# Tuning a helical minibinder against biotin carboxyl carrier protein

The target was a bacterial biotin carboxyl carrier protein, the subunit of acetyl-CoA carboxylase that ferries biotin between active sites. The binding site combined strands and methionine-containing loops in its C-terminal half with some residues near its N-terminus.

Target sequence: MDSEKINQLIKLLNENNLSEIEFTEGEQSIRIQRQLTQASSSQPAAAIVPSGSQAKDNTQKLPESGHQVRSPMVGTVYLAPNPAADPFVALGQTVKVGDVLCIVEAMKMMNQIEADKAGIIKKRLVENGTPVEFNQPLFIIE

Starting binder, a 63-residue design with three helices: SYELRRMQPRIFAAMRRIRSPRKRRLAIELFFYFDREIKSADDREVYRLMQMFYRIVLAILNQ

Folding the sequences together gives this model.
């Protein structure tokens, strides 16, 4: 990717307060689009249908009791050290402070996410290989 | 390299300083775009892509 193109993109975003970026690299066209429409306006542009990803889904339930382990960073979560390995933890497993629960990968760098409270893994709130954001709940420890 | 490992926490620290929810969401979307490019890049290109993303985050922070 050319630094000239990045500078142009930065300028466009700053001047127009845009929430969508599209640029073409050779034969490939890449579009980055935030789903910034207020909660499920008439048609979200995402491939995932409204029944799956809206506030009504996994987040419609009352907050779970127990301690939430939250992601300190953005990235992709992995529940095992490699695809062939068993997950770091299972539902119902007892953990101690410092036990590795998952990995969040960002920019080819793996960051281990450890339990910050001892207890029992009551719930896992994420799926393997999916994106996570700052402060997103990952596990509930009871 | 060592430079790459030092750069990641600086990038995330800068992203956390963005207060506007709208600007923060933009930065997160751009993060995943660059992260995808980085997955298939060699070490020199990874460094360059991370530097470019860091400059974008700082520009967002300063606007």
């Amino acid at each position: 990717m050319d630094s000239e193109k990045i500078n142009q993109l930065i300028k466009l975003l700053n001047e127009n307060n845009l929430s969508e970026i599209e640029f073409t690299e050779g034969e490939q066209s890449i579009r980055i689009q935030r789903q910034l429409t207020q909660a499920s306006s008439s048609q979200p542009a995402a491939a995932i249908v409204p029944s799956g990803s809206q506030a009504k889904d996994n987040t419609q339930k009352l907050p779970e009791s127990g301690h939430q382990v939250r992601s300190p960073m953005v990235g992709t979560v992995y529940l095992a050290p490699n695809p062939a390995a068993d997950p770091f933890v299972a539902l119902g497993q007892t953990v101690k402070v410092g036990d590795v629960l998952c990995i969040v990968e960002a920019m080819k760098m793996m960051n281990q996410i450890e339990a910050d409270k001892a207890g029992i893994i009551k719930k896992r709130l994420v799926e393997n290989g999916t994106p996570v954001e700052f402060n997103q709940p990952l596990f509930i420890i009871e | 390299s060592y430079e790459l490992r030092r750069m990641q926490p600086r990038i995330f620290a800068a992203m956390r300083r963005i207060r506007s929810p709208r600007k923060r969401r933009l930065a997160i979307e751009l993060f995943f775009y660059f992260d995808r490019e980085i997955k298939s890049a060699d070490d020199r290109e990874v460094y360059r892509l991370m530097q470019m993303f860091y400059r974008i985050v700082l520009a967002i922070l300063n606007q």

Binder helices 1 and 2 initially covered target Pro72 to Gly75, Glu105 to Met109, and the stretch around Phe134, while helix 3 helped surround target Met107. Every structure and every gain or loss of binding below came from computation, with no experimental check. Each candidate was compared with the parent sequence, meaning the best design up to that point, and its mutations were kept only where stated.

## Helices 1 and 2 against the central patch

The first candidate combined Lys23→Asp, Phe32→Val and Ile38→Phe. Lys23 had no regular partner, Phe32 rested on target Gly75 and Pro131, and Ile38 lay against target Met107 and Lys108. It was expected to be a far weaker binder, and no reliable complex emerged. Shrinking one hydrophobic contact while enlarging another may have spoiled the fit.

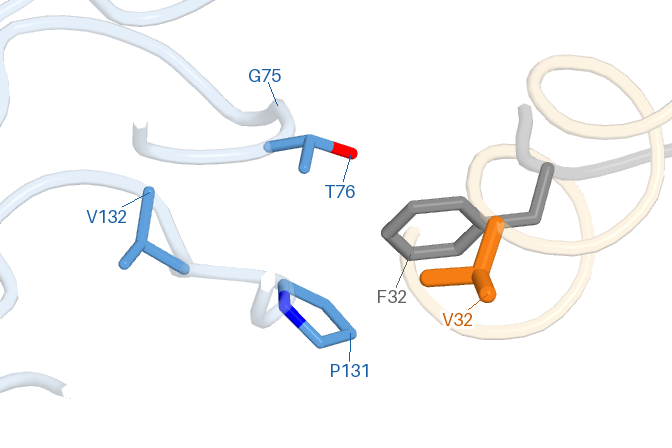
Binder Phe32→Val near target Gly75 and Pro131, with the old side chain gray, the new one orange and target residues blue. These views use one predicted model apiece and draw its polar contacts as dashes; some don't hold up in repeat predictions, and the text doesn't count them.

Next came Phe12→Gln, Glu29→Arg and Asp35→Lys. Phe12 had touched target Met73, Val74, Ala106 and Phe134, Glu29 had no steady contact, and Asp35 hydrogen-bonded to the target's Met107 backbone. The set was predicted to improve binding and became the parent sequence. In a shifted pose, Gln12 hydrogen-bonded to the target's Val74 backbone, Arg29 grazed target Ser19 and Glu20, and Lys35 formed a hydrogen bond with target Thr76 and a salt bridge with Glu105. Replacing an acid with a base near that glutamate plausibly helped, though no mutation was isolated.

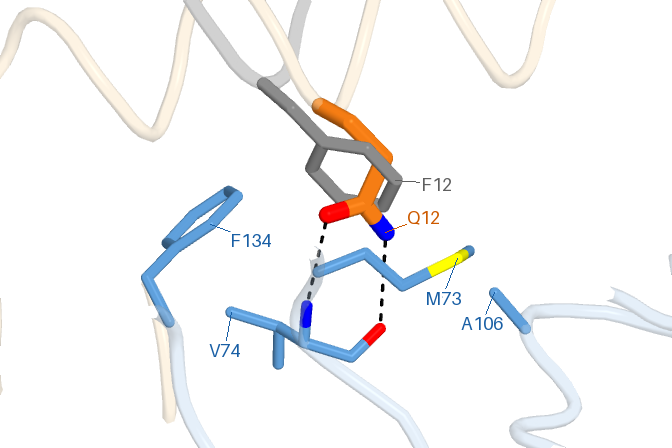
Binder Phe12→Gln beside target Met73, Val74, Ala106 and Phe134.

Phe32→Lys and Phe53→Tyr altered two rings, the first lying over target Val74, Gly75 and Pro131, the second against target Met107. The pair was predicted to impair binding severely, leaving no trustworthy pose. Burying a charge or a hydroxyl against these nonpolar surfaces was probably costly.

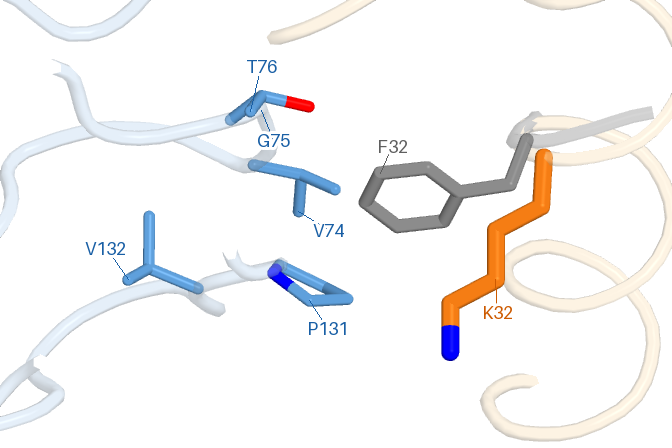
Binder Phe32→Lys, overlaid on the parent's pose, near target Val74, Gly75 and Pro131.

## The rim and the polar contacts

Arg22→Met and Gln63→Tyr replaced a residue touching target Asn17 and one hydrogen-bonded to target Asn14. This candidate was expected to be a weaker binder. The pose moved, Met22 found no lasting partner, and Tyr63 only brushed target Leu13. Other candidates lost either original contact without a predicted penalty, so neither loss alone explained the result.

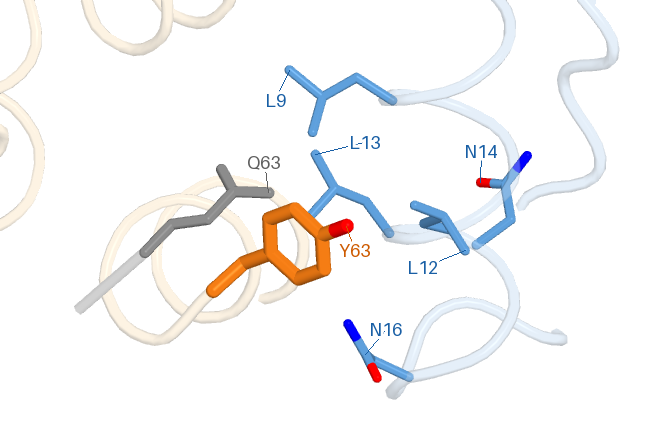
Binder Gln63→Tyr near target Leu13 and Asn14.

Another candidate carried Gln12→Glu, Arg16→Ile and Arg36→Asn. Gln12 had bonded to the target's Val74 backbone, Arg16 leaned on target Phe134, and Arg36 had no stable contact. A much weaker binder was expected. Glu12 still touched target Met73 and Ile16 still met target Phe134, but the Val74 hydrogen bond disappeared. A likely contributor was that charged glutamate, unlike glutamine, cannot donate a hydrogen bond to a backbone carbonyl.

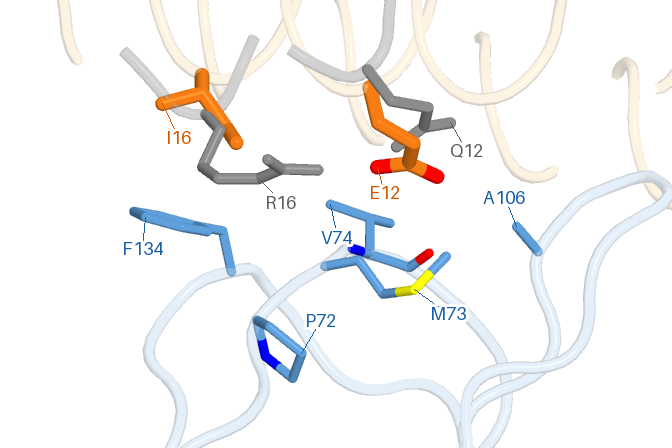
Binder Gln12→Glu and Arg16→Ile with target Met73, Val74 and Phe134.

Gln12→Arg, Arg25→Lys and Lys35→His changed the partner of target Val74, an unengaged arginine, and the partner of target Thr76 and Glu105, respectively. They were predicted to impair binding greatly, and the binder could not be placed with confidence. Arginine may have been too bulky at position 12, and histidine too short and too weakly charged to replace lysine.

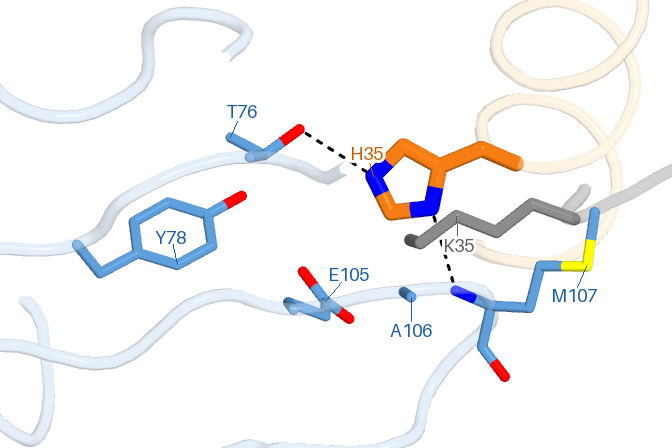
Binder Lys35→His near target Thr76, Glu105 and Met107.

Leu4→Met, Arg29→Glu and Tyr33→Ile lay on the rim, where Leu4 grazed target Met109, Arg29 skimmed target Ser19 and Glu20, and Tyr33 contacted target Ile30. Predicted binding stayed about the same. Met4 kept the light contact, while Glu29 and Ile33 ended up near target Leu12. This edge seemed able to exchange one set of contacts for another.

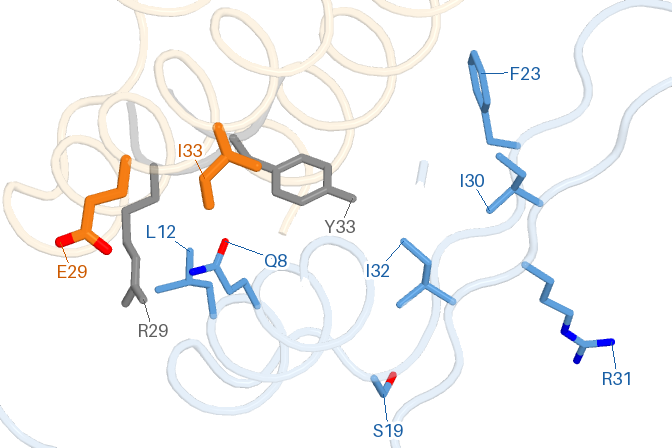
Binder Arg29→Glu and Tyr33→Ile among target Leu12, Ser19 and Ile30.

Phe34→Leu was paired with Gln63→Asn. Phe34 had only just reached target Met107, and Gln63 bonded to target Asn14. The result was expected to be a far weaker binder and had no dependable pose. Such modest contacts did not explain this, although Phe34 might have supported the binder's own fold.

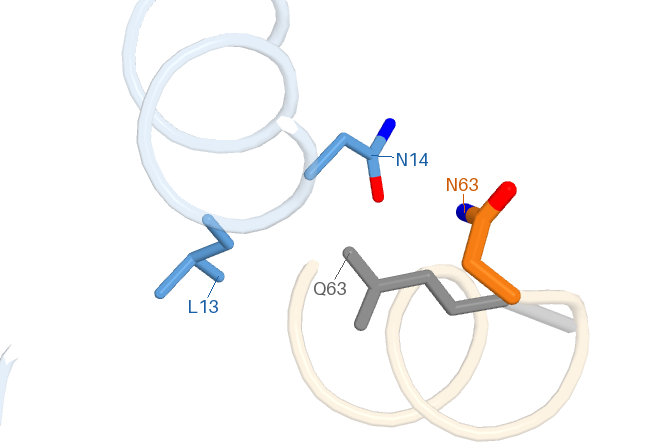
Binder Gln63→Asn, overlaid on the parent's pose, beside target Leu13 and Asn14.

Leu4→Trp, Leu26→Val and Gln63→Ser altered contacts with target Met109, Leu13 and Asn14, respectively. Little change in binding was predicted. Trp4 settled against target Lys108, Val26 met target Ile32, and Ser63 had no consistent partner, suggesting that the Asn14 hydrogen bond was dispensable.

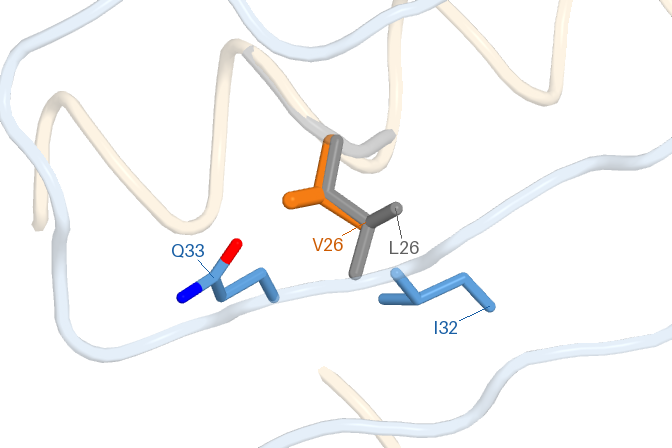
Binder Leu26→Val near target Ile32 and Gln33, with the parent overlaid on the candidate's pose.

## The face of helix 2 and its flanks

Arg16→Tyr, Phe31→Tyr and Phe32→Leu came together. Arg16 had touched target Phe134, while both phenylalanines covered target Val74 and Gly75, with Phe31 also reaching target Ala106 and Met107. The combination was predicted to impair binding sharply and gave no credible complex. Glycine leaves the target backbone exposed, and plain aromatic rings may have covered it better than leucine or a ring bearing a hydroxyl.

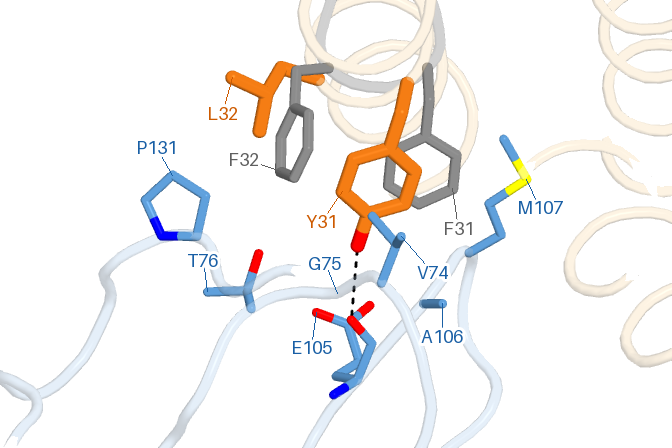
Binder Phe31→Tyr and Phe32→Leu over target Val74, Gly75, Met107 and Pro131.

Leu4→Met returned alongside Ala59→Arg. Leu4 had brushed target Met109, and Ala59 sat against target Ile10. The candidate was expected to bind about as well as the parent sequence. Arg59 formed a salt bridge with target Glu20, while binder Gln63 lost its hydrogen bond. Exposed salt bridges often gain little over contact with water, which may have applied here.

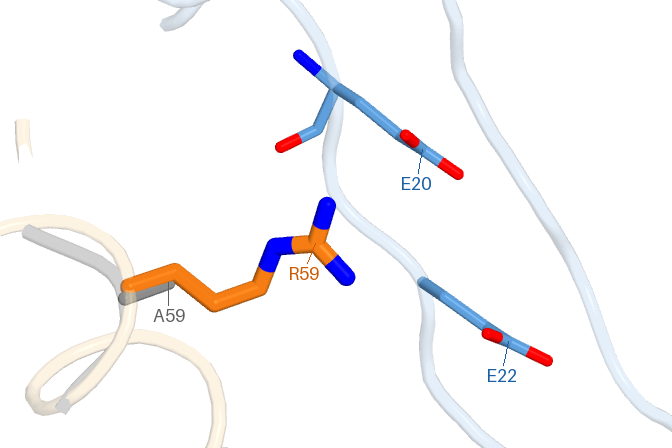
Binder Ala59→Arg near target Glu20 and Glu22, with the parent overlaid on the candidate's pose.

Ile28→Phe, Arg29→Lys and Leu30→Phe changed consecutive residues. Ile28 had rested on target Glu133, Arg29 grazed target Ser19 and Glu20, and Leu30 skimmed target Ile32. The prediction was for a much weaker binder. Phe28 spread across target Val74 and Pro131 to Glu133, Lys29 paired with target Glu20, and Phe30 reached target Leu9 and Phe23. However, binder Phe32 lost target Val74, and Lys35 lost target Thr76 and Met107. The added bulk may have pushed helix 2 off more valuable contacts.

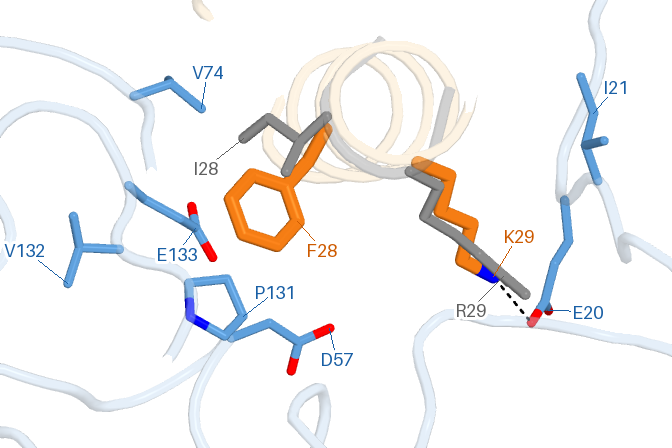
Binder Ile28→Phe and Arg29→Lys with target Glu20, Val74, Pro131 and Glu133.

Leu4→Ile, Arg22→Gly and Lys39→Glu followed. Arg22 had contacted target Asn17, while Leu4 and Lys39 made glancing contacts with target Met109 and Lys108. Binding was predicted to be essentially unchanged. Ile4 and Gly22 had no steady partners, and Glu39 still skimmed target Lys108, perhaps too loosely for the charge reversal to matter.

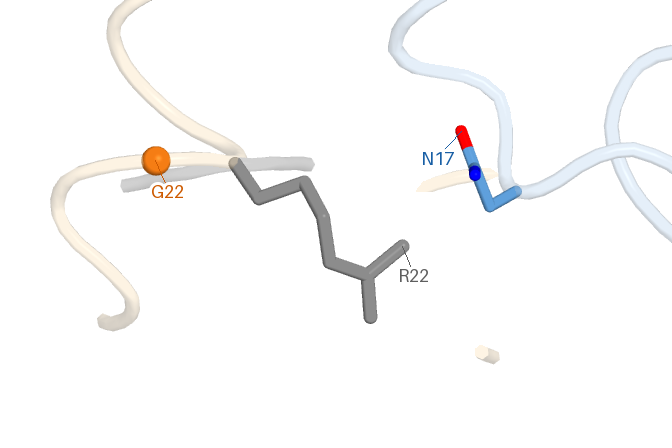
Binder Arg22→Gly beside target Asn17.

Phe31→Tyr was also tried with Arg48→Gln and Gln63→Phe. Phe31 had nestled among target Val74, Gly75, Ala106 and Met107, Arg48 was unengaged, and Gln63 bonded to target Asn14. These mutations were predicted to impair binding heavily, with no convincing pose. Both Tyr31 candidates fared alike, hinting that the site had no room for a hydroxyl, though each carried other mutations.

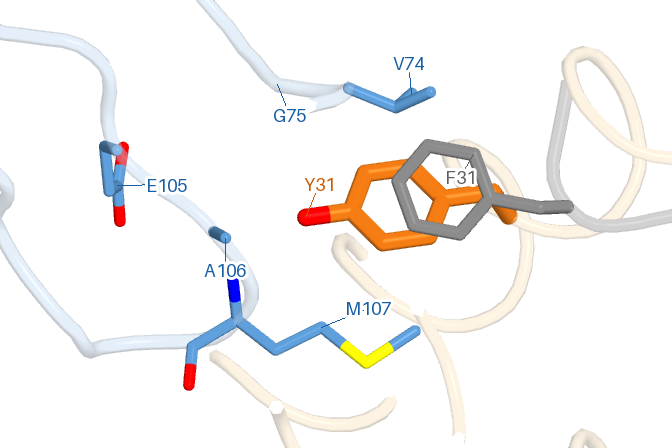
Binder Phe31→Tyr among target Val74, Gly75, Ala106 and Met107.

## Helix 3 and the surroundings of target Lys108

In the candidate with Pro9→Asn, Tyr33→Ile and Ala59→Arg, the old proline had no regular target contact, Tyr33 had touched target Ile30, and Ala59 had touched target Ile10. It was expected to be a stronger binder and became the parent sequence. Arg59 hydrogen-bonded to the target's Glu22 backbone, while Asn9 and Ile33 made no lasting contacts. Ile33 and Arg59 had each appeared in neutral candidates, so removing proline from helix 1 was a plausible explanation, as was a combined effect.

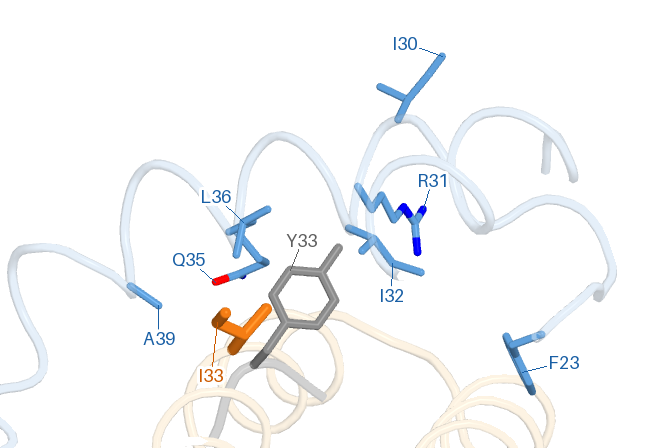
Binder Tyr33→Ile near target Phe23, Ile30 and Ile32.

Ser40→Gly and Val46→Thr changed an unengaged loop residue and a helix 3 residue lying against target Lys108. The pair was predicted to improve binding and was carried forward. Thr46 hydrogen-bonded to that lysine, while Gly40 had no steady partner. Threonine may have helped by adding a hydroxyl within a valine-like shape, and glycine may have eased the turn.

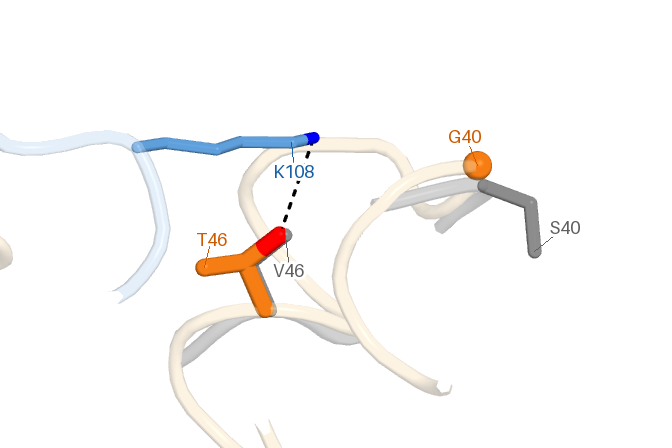
Binder Val46→Thr and Ser40→Gly near target Lys108, with the parent overlaid on the candidate's pose.

## Helix 1 beside target Met109

Gln8→Met, Arg16→Glu and Glu37→Tyr were made on that new parent sequence. Gln8 had touched target Ala106 and Met109, Arg16 met target Phe134 and bonded to the Pro72 backbone, and Glu37 contacted target Met1. A far weaker binder was expected. Met8 gained target Met107 as binder Met50 lost it, and Tyr37 stayed on target Met1. Glu16 kept target Phe134 but lost the hydrogen bond, which probably contributed.

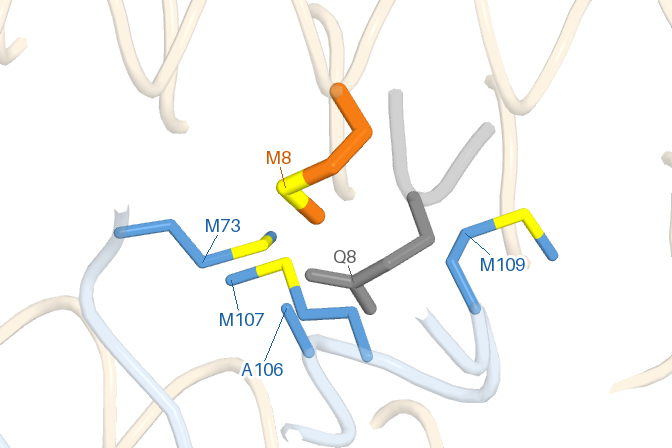
Binder Gln8→Met beside target Ala106, Met107 and Met109.

Gln8→Ile and Glu45→Asn changed the same neighbor of target Ala106 and Met109, plus a residue without steady contacts. They were predicted to impair binding. Ile8 added a contact with target Met107, but the pose shifted and binder Ile56 left target Ile10. Both hydrophobic replacements suggested that glutamine suited position 8 better, although neither was tested alone.

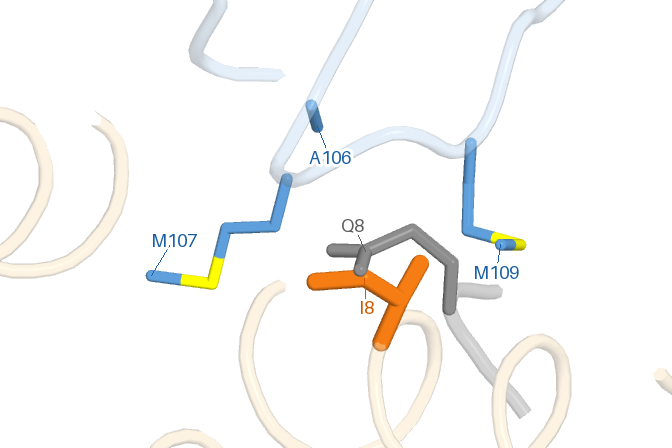
Binder Gln8→Ile beside target Ala106, Met107 and Met109.

## The interface as a whole

The best design carried Pro9→Asn, Phe12→Gln, Glu29→Arg, Tyr33→Ile, Asp35→Lys, Ser40→Gly, Val46→Thr and Ala59→Arg. It was expected to be a far stronger binder than the starting design, and its interface was modelled with confidence.

Final sequence: SYELRRMQNRIQAAMRRIRSPRKRRLAIRLFFIFKREIKGADDRETYRLMQMFYRIVLRILNQ

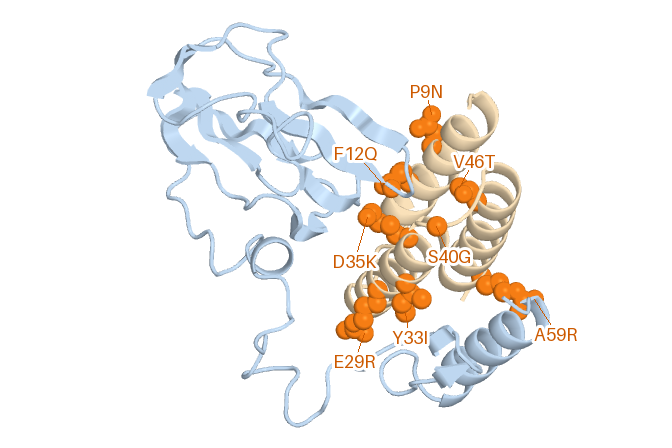
The final complex, with the target pale blue, the binder pale orange and side chains that differ from the start as orange spheres.

The predictions favored a hydrophobic center, with binder Phe31 and Phe32 over target Val74 and Gly75, and binder Ile38, Met50 and Phe53 around target Met107. Around it they favored well-placed polar groups: glutamine at binder position 8, the donors Gln12 and Arg16 facing the target backbone, Lys35 reaching target Thr76 and Glu105, and Thr46 meeting target Lys108.

Binder rim positions 4, 26 and 39 tolerated substitution. With the caveat that mutations came in groups, the predictions argued against a hydroxyl on ring 31, smaller or charged residues at 32, acids at 12 or 16, hydrophobic residues at 8, and extra bulk at 28 and 30 that gained contacts at the expense of the central ones.